# Side-chain edits in a minibinder against a Bacillales zinc ribbon protein

The binder covers a surface formed by two helices and an adjoining loop and strand segments of a zinc ribbon domain-containing protein from Bacillales. Nonpolar and threonine side chains lie here alongside charged ones.

Target sequence: MEKICNVCGENIAKGVFASRIAPVSLAYCESCLSKGAEAYYVVVTTAAISKSENPDFQMEKGLAEILTATLEVTGCTIEQFHEDVEVELQKYLETKK

Starting binder, 90 residues: SIKSFKEFVKENKEFYLIINSDEEELEFFAEVKDKRYKDSKNPEKEMRLYLLRILYFAYLEIANDPSSAPEGVTAESVLKVYNKFLKELQ

The predicted pose of the binder on its target:
């Protein structure tokens, strides 16, 4: 099964592995595994759900390190990340009727 | 007593059919739950919140690629199960 890495979108994945931060399995290449990067949408969604569970949510050291690696790999900015988290938070709250 | 994550999944067929997980994946999800909520003062509530998280990620995957869904499962049906369990939590 030849899959493209779900994190970088460029390299052939080493395999399918469970995410460290969310209950999903994704394709990761060797480089993204070694950097500890996650798929961008996974980091955004995890942060959004965590904020919905606890409004005082602060990124733990581990999640902040994963975010840093993810932004480096994807080229997204921290400003874009915060905007995307707010958008996803509103979408998530709307699914909770 | 609080039921284990694996027993809860097996007793809730709606949820089990959506995640379509084998035993190894269920063990991993239980391990992630334990690490994320190890300091919880209300483990029953945290278990249910974790299950909601699983359902939401399943919803996102199926909404993005409907062919990834188990037979008989749609993004809409996952949201119905999600909202059912959310209502029970409240």
């Amino acid at each position: 099964m030849e899959k493209i890495c779900n994190v970088c979108g460029e390299n052939i994945a080493k395999g399918v592995f469970a995410s460290r931060i969310a209950p999903v399995s994704l394709a990761y290449c060797e480089s993204c595994l070694s950097k500890g990067a996650e798929a961008y949408y996974v980091v955004v969604t995890t942060a959004a759900i965590s904020k919905s569970e606890n409004p005082d949510f602060q990124m733990e050291k581990g999640l902040a390190e994963i975010l840093t690696a993810t932004l480096e790999v994807t080229g997204c900015t921290i400003e874009q990340f915060h905007e995307d988290v707010e958008v996803e938070l509103q979408k998530y709250l709307e699914t909770k009727k | 007593s609080i039921k284990s994550f694996k027993e809860f999944v097996k007793e809730n067929k709606e949820f089990y059919l959506i995640i379509n997980s084998d035993e190894e994946e269920l063990e991993f999800f239980a391990e992630v739950k334990d690490k994320r909520y190890k300091d919880s003062k209300n483990p029953e509530k945290e278990m249910r919140l974790y299950l909601l998280r699983i359902l939401y990620f399943a919803y996102l995957e199926i909404a993005n690629d409907p062919s990834s869904a188990p037979e008989g499962v749609t993004a809409e049906s996952v949201l119905k199960v999600y909202n059912k369990f959310l209502k029970e939590l409240q």

All structures and binding effects here are calculated, and experiments would be needed to confirm them. Each variant is built on and compared with the working design, the best so far. Edited residues always belong to the binder, and their listed contact partners to the target.

## The helix 4 face

Editing tyrosine 56 to alanine, in helix 4, is predicted to be severely damaging. The tyrosine lies against target Thr45, Tyr92 and Thr95 and hydrogen-bonds to Glu88. A methyl group can replace neither ring nor hydroxyl, which may explain why no reliable binding pose emerges.

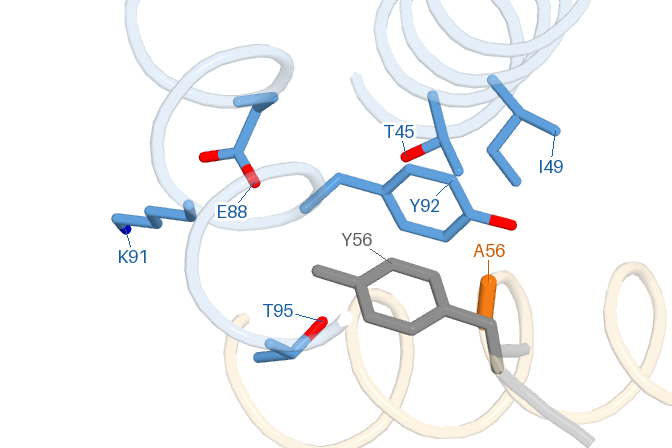
Tyrosine 56 to alanine near target Thr45, Glu88 and Tyr92, with the old side chain gray, the new one orange and target residues blue. Here and below, any dashes link polar atoms that lie close in one sampled model; a bond that most other predictions lack is treated as absent in the text.

A variant combining tyrosine 56 to arginine with leucine 86 to phenylalanine, in helix 5, scores far below the working design. Its placement is uncertain. Arginine could in principle pair with target Glu88 but lacks the aromatic ring, while phenylalanine adds bulk where leucine meets target Lys96. Their effects cannot be separated.

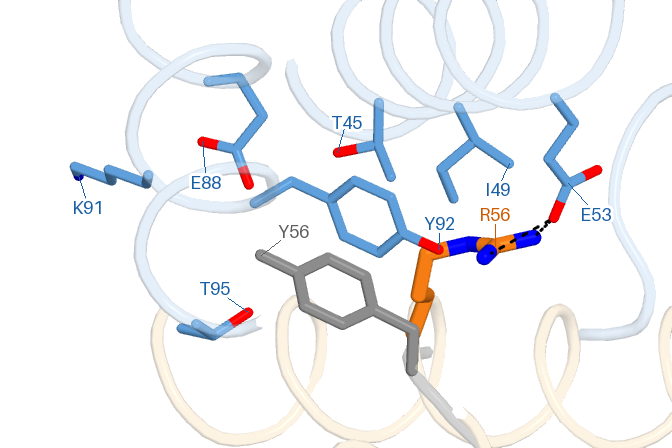
Tyrosine 56 to arginine, with target Thr45, Glu88 and Tyr92.

Tyrosine 50 to tryptophan with phenylalanine 57 to glutamine, both in helix 4, underperforms badly in silico. Both original rings touch target Pro23, and Phe57 also contacts Ala22, Val24, Tyr41, Val42 and Thr45. A polar amide seems ill suited to that largely nonpolar patch, though the larger tryptophan may also contribute to the loss of a dependable pose.

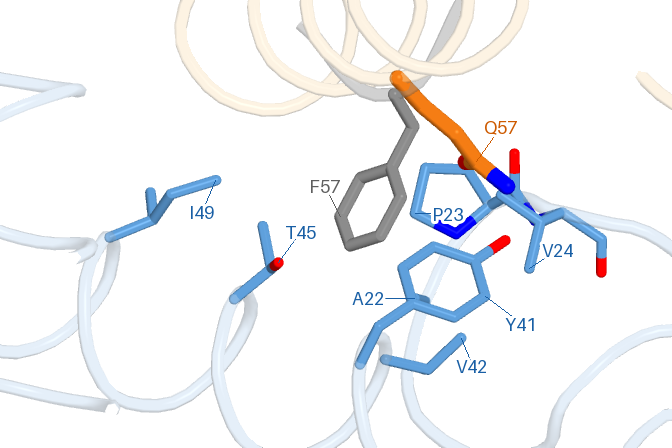
Phenylalanine 57 to glutamine, laid onto the earlier pose, with target Pro23, Val24, Tyr41 and Val42.

Arginine 36 to isoleucine, in helix 3, together with tyrosine 56 to serine is predicted to be highly damaging. The complex is no longer modelled with confidence. Arg36 has no steady partner in this design, so suspicion falls on serine, whose hydroxyl probably sits too near the backbone to reach target Glu88.

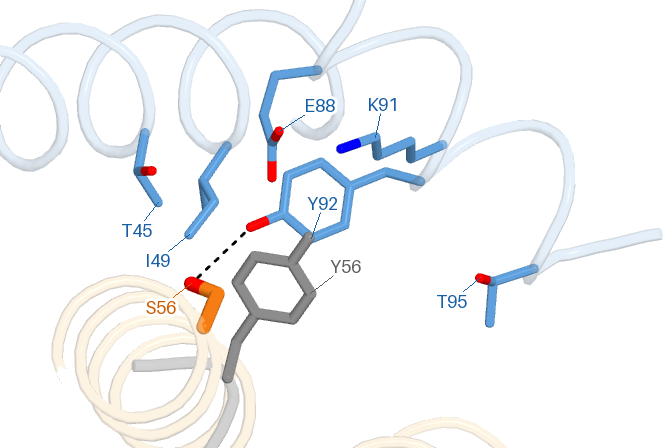
Tyrosine 56 to serine, with target Thr45, Glu88 and Tyr92.

## Helices 4 and 5 along the target's helices

Asparagine 83 to glutamine, in helix 5, is predicted to be advantageous and enters the working design. Both amides hydrogen-bond to the backbone of target Thr95. Glutamine's extra methylene may ease the geometry, but the unchanged contact does not itself explain the gain.

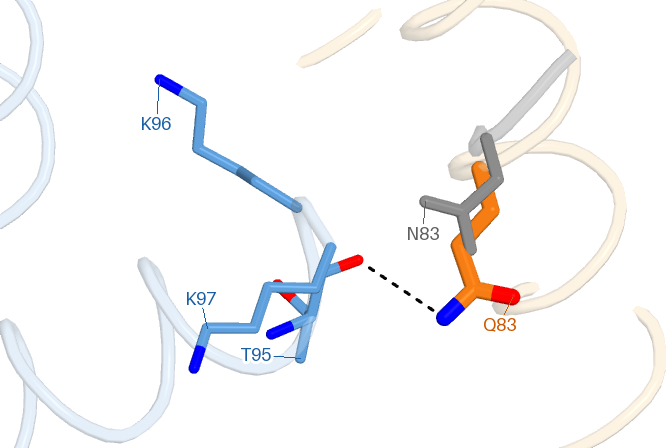
Asparagine 83 to glutamine, with target Thr95, Lys96 and Lys97.

Pairing tyrosine 50 to leucine with tyrosine 56 to threonine scores far below this new working design, with no trustworthy pose. The edits remove one ring from target Pro23 and another from Thr45 and Tyr92. Like serine, threonine offers a hydroxyl without tyrosine's reach.

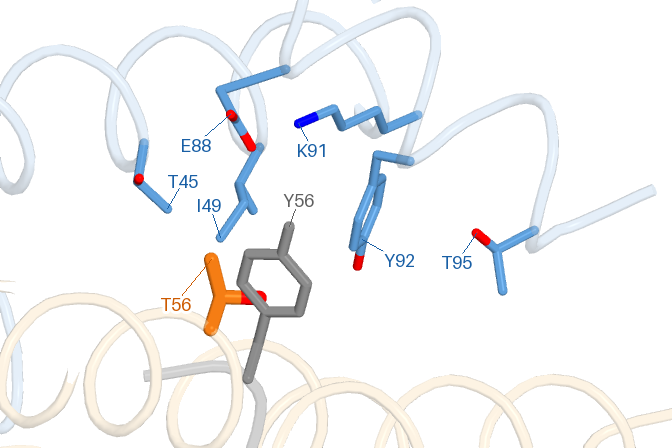
Tyrosine 56 to threonine, with target Thr45, Glu88 and Tyr92.

Leucine 49 to valine, in helix 4, plus tyrosine 82 to methionine, in helix 5, underperforms by a wide margin in silico. Leu49 only grazes target Glu53, whereas Tyr82 hydrogen-bonds to Tyr92 and rests against Tyr92, Thr95 and Lys96. Methionine lacks the ring and hydroxyl, making it the likelier, though unproven, reason the pose becomes uncertain.

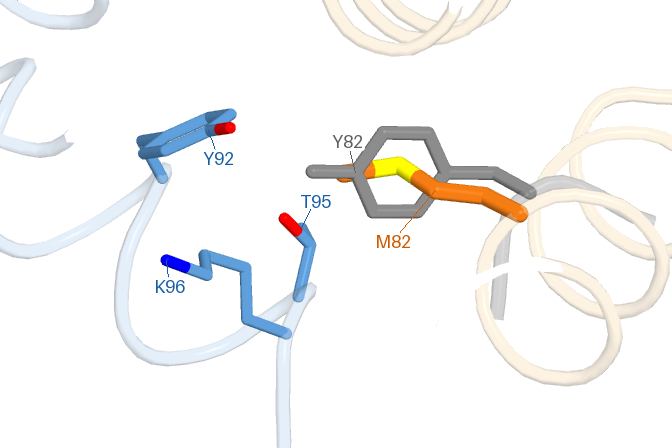
Tyrosine 82 to methionine, with target Tyr92, Thr95 and Lys96.

Tyrosine 82 to tryptophan with leucine 86 to tyrosine is predicted to be very damaging. Both original residues contact target Lys96, and enlarging these helix neighbours may crowd it. Tryptophan also lacks the hydroxyl available to target Tyr92. No convincing complex is obtained to test either idea.

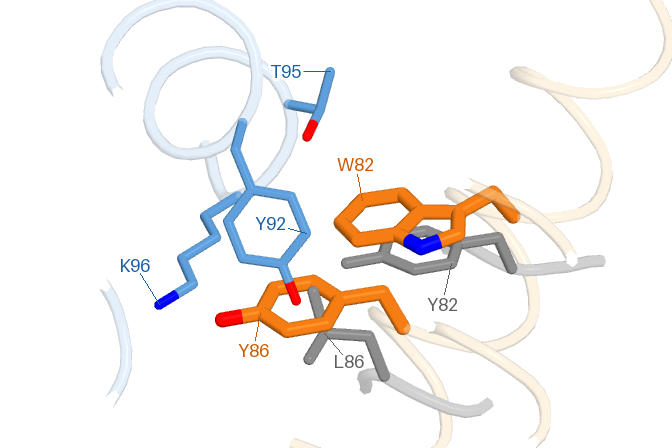
Tyrosine 82 to tryptophan and leucine 86 to tyrosine, with target Tyr92, Thr95 and Lys96.

Glutamate 61 to asparagine, in helix 4, is predicted to be tolerated, scoring about level with the working design, and is not retained. Glutamate has no persistent contact, while asparagine hydrogen-bonds to target Tyr41. The new bond may merely repay the cost of displacing water.

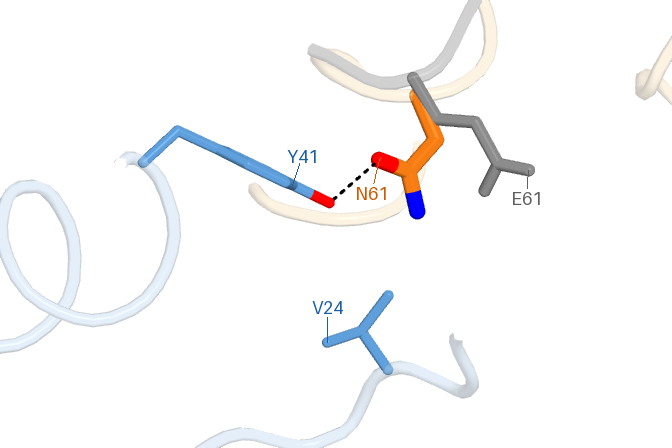
Glutamate 61 to asparagine, with target Val24 and Tyr41.

## Helix 3 and the target's loop

Phenylalanine 29 to arginine, in helix 3, scores far below the working design. The ring covers target Pro23 and Val24, which offer no counter-charge for arginine. The absence of a credible pose suggests that this position needs nonpolar bulk.

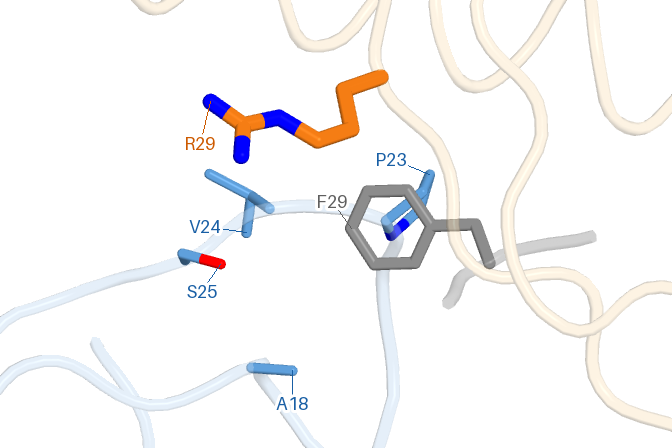
Phenylalanine 29 to arginine, laid onto the earlier pose, with target Pro23 and Val24.

Serine 21 to leucine, in a loop, with phenylalanine 28 to alanine, in helix 3, outperforms the working design in silico, and both edits are kept. Position 21 has no steady target contact before or after. Ala28 only brushes target Ala18, where the ring had packed, and binder Phe29 now reaches that alanine. Removing bulk may let the helix settle closer, but neither edit is tested alone.

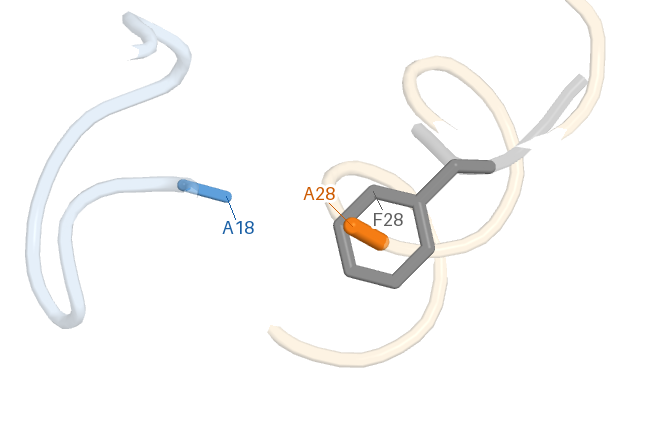
Phenylalanine 28 to alanine, with target Ala18.

Glutamate 25 to aspartate and arginine 36 to valine, both in helix 3, are together predicted to be advantageous and are carried forward. The shorter acid preserves a hydrogen bond to target Ser25. Arg36, by now salt-bridged to target Glu60, gives way to a valine that lightly touches Ile21. Binder Val32 gains packing on target Ile21, while Phe29 leaves Ala18. The nonpolar contact may outweigh the lost salt bridge, although the credit cannot be divided.

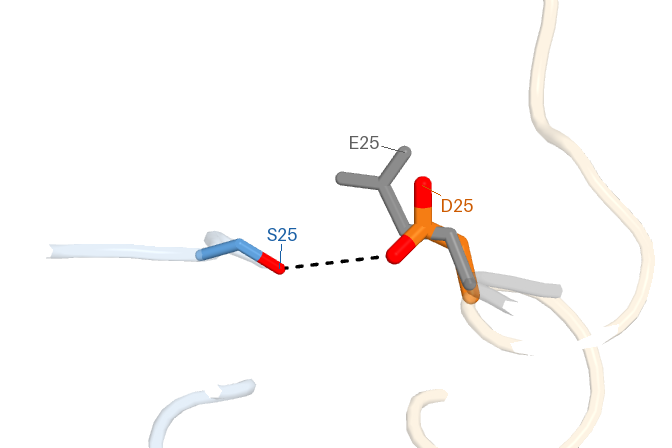
Glutamate 25 to aspartate, with target Ser25.

## The helix 3 and helix 4 surfaces

Alanine 28 to glycine with arginine 53 to serine, in helix 4, underperforms heavily in silico. Glycine loses the faint contact with target Ala18 and may loosen its helix. Arg53 lies along target Pro23 and Ile49, hydrogen-bonds to Ser50 and forms a salt bridge with Glu53; serine keeps only Ile49.

The binder shifts, with its Phe29 leaving target Val24 and its Tyr50 leaving Pro23. New bonds from binder Lys45 and Arg48 to target Glu53 apparently do not compensate. Losing the arginine is the more plausible cause.

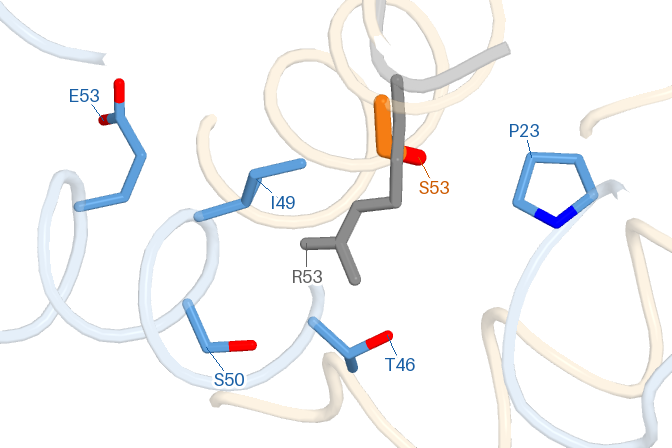
Arginine 53 to serine, with target Pro23, Ile49, Ser50 and Glu53.

Alanine 58 to lysine, in helix 4, scores above the working design and is adopted. Neither side chain makes a lasting target contact, so the contacts leave this gain unexplained.

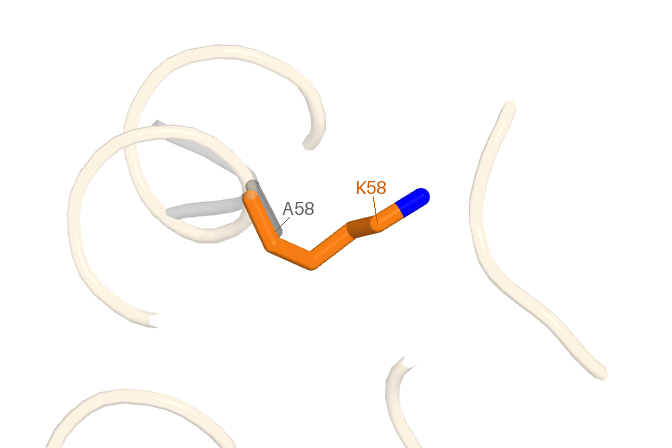
Alanine 58 to lysine, with no target residue close enough to be drawn.

Tyrosine 56 to leucine is predicted to be strongly damaging, leaving no well-defined pose. Here the tyrosine touches target Ile49 as well as Thr45, Tyr92 and Thr95. Leucine is hydrophobic but shorter, nonaromatic and unable to bond to Glu88, which suggests that hydrophobicity alone is insufficient.

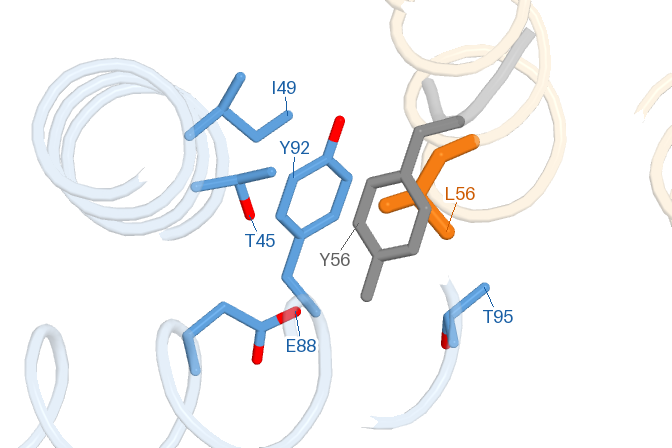
Tyrosine 56 to leucine, with target Thr45, Ile49, Glu88 and Tyr92.

Aspartate 25 to glutamate with tyrosine 37 to phenylalanine, in a loop, falls far below the working design. Position 25 loses its hydrogen bond to target Ser25, and position 37 loses both its bond to and packing against Glu53. Glutamate did bond to Ser25 in an earlier design, so the missing tyrosine hydroxyl may matter more, but the edits are not separated.

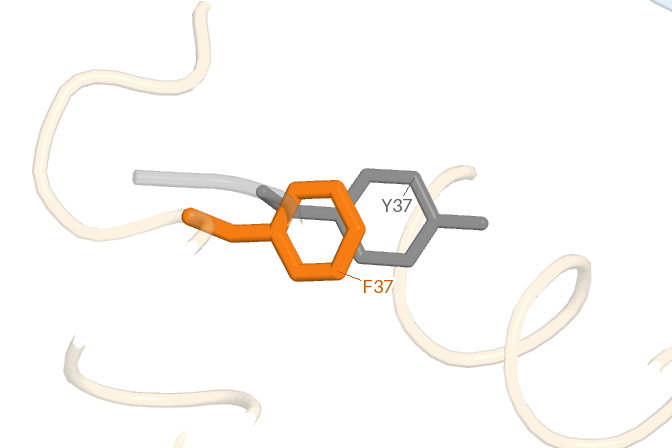
Tyrosine 37 to phenylalanine, with the old binder laid onto the new pose and no target residue close enough to be drawn.

## The assembled interface

The best design scores far above the start and has a confidently predicted interface. It carries Leu21, Asp25, Ala28, Val36, Lys58 and Gln83.

Final binder: SIKSFKEFVKENKEFYLIINLDEEDLEAFAEVKDKVYKDSKNPEKEMRLYLLRILYFKYLEIANDPSSAPEGVTAESVLKVYQKFLKELQ

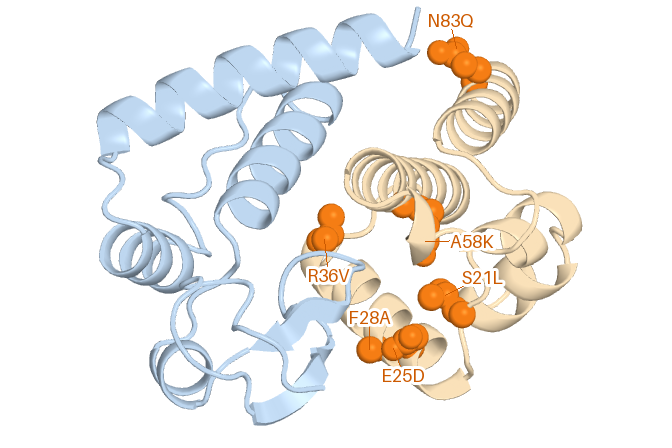
The final complex, with the target pale blue, the binder pale orange and side chains that differ from the start as orange spheres.

The predictions favor nonpolar coverage of the target's loop from Ile21 to Val24, supplied by binder Phe29, Val32, Tyr50, Ile54 and Phe57. Along the target's helices, they favor tyrosines that both pack and hydrogen-bond: binder Tyr56 with target Glu88, and binder Tyr82 with target Tyr92. Binder Leu60, Leu79 and Leu86 add packing on target Thr45, Thr95 and Lys96, respectively.

The preferred polar partners are binder Arg53 and Tyr37 for target Glu53, Asp25 for target Ser25, and Gln83 for the target backbone at Thr95 and Lys97. Single edits argue most directly against replacing binder Tyr56 with a smaller aliphatic residue or putting arginine at 29. Paired edits caution against a polar residue at 57, a short one at 53, losing the hydroxyl at 37 or 82, and added bulk at 82 and 86.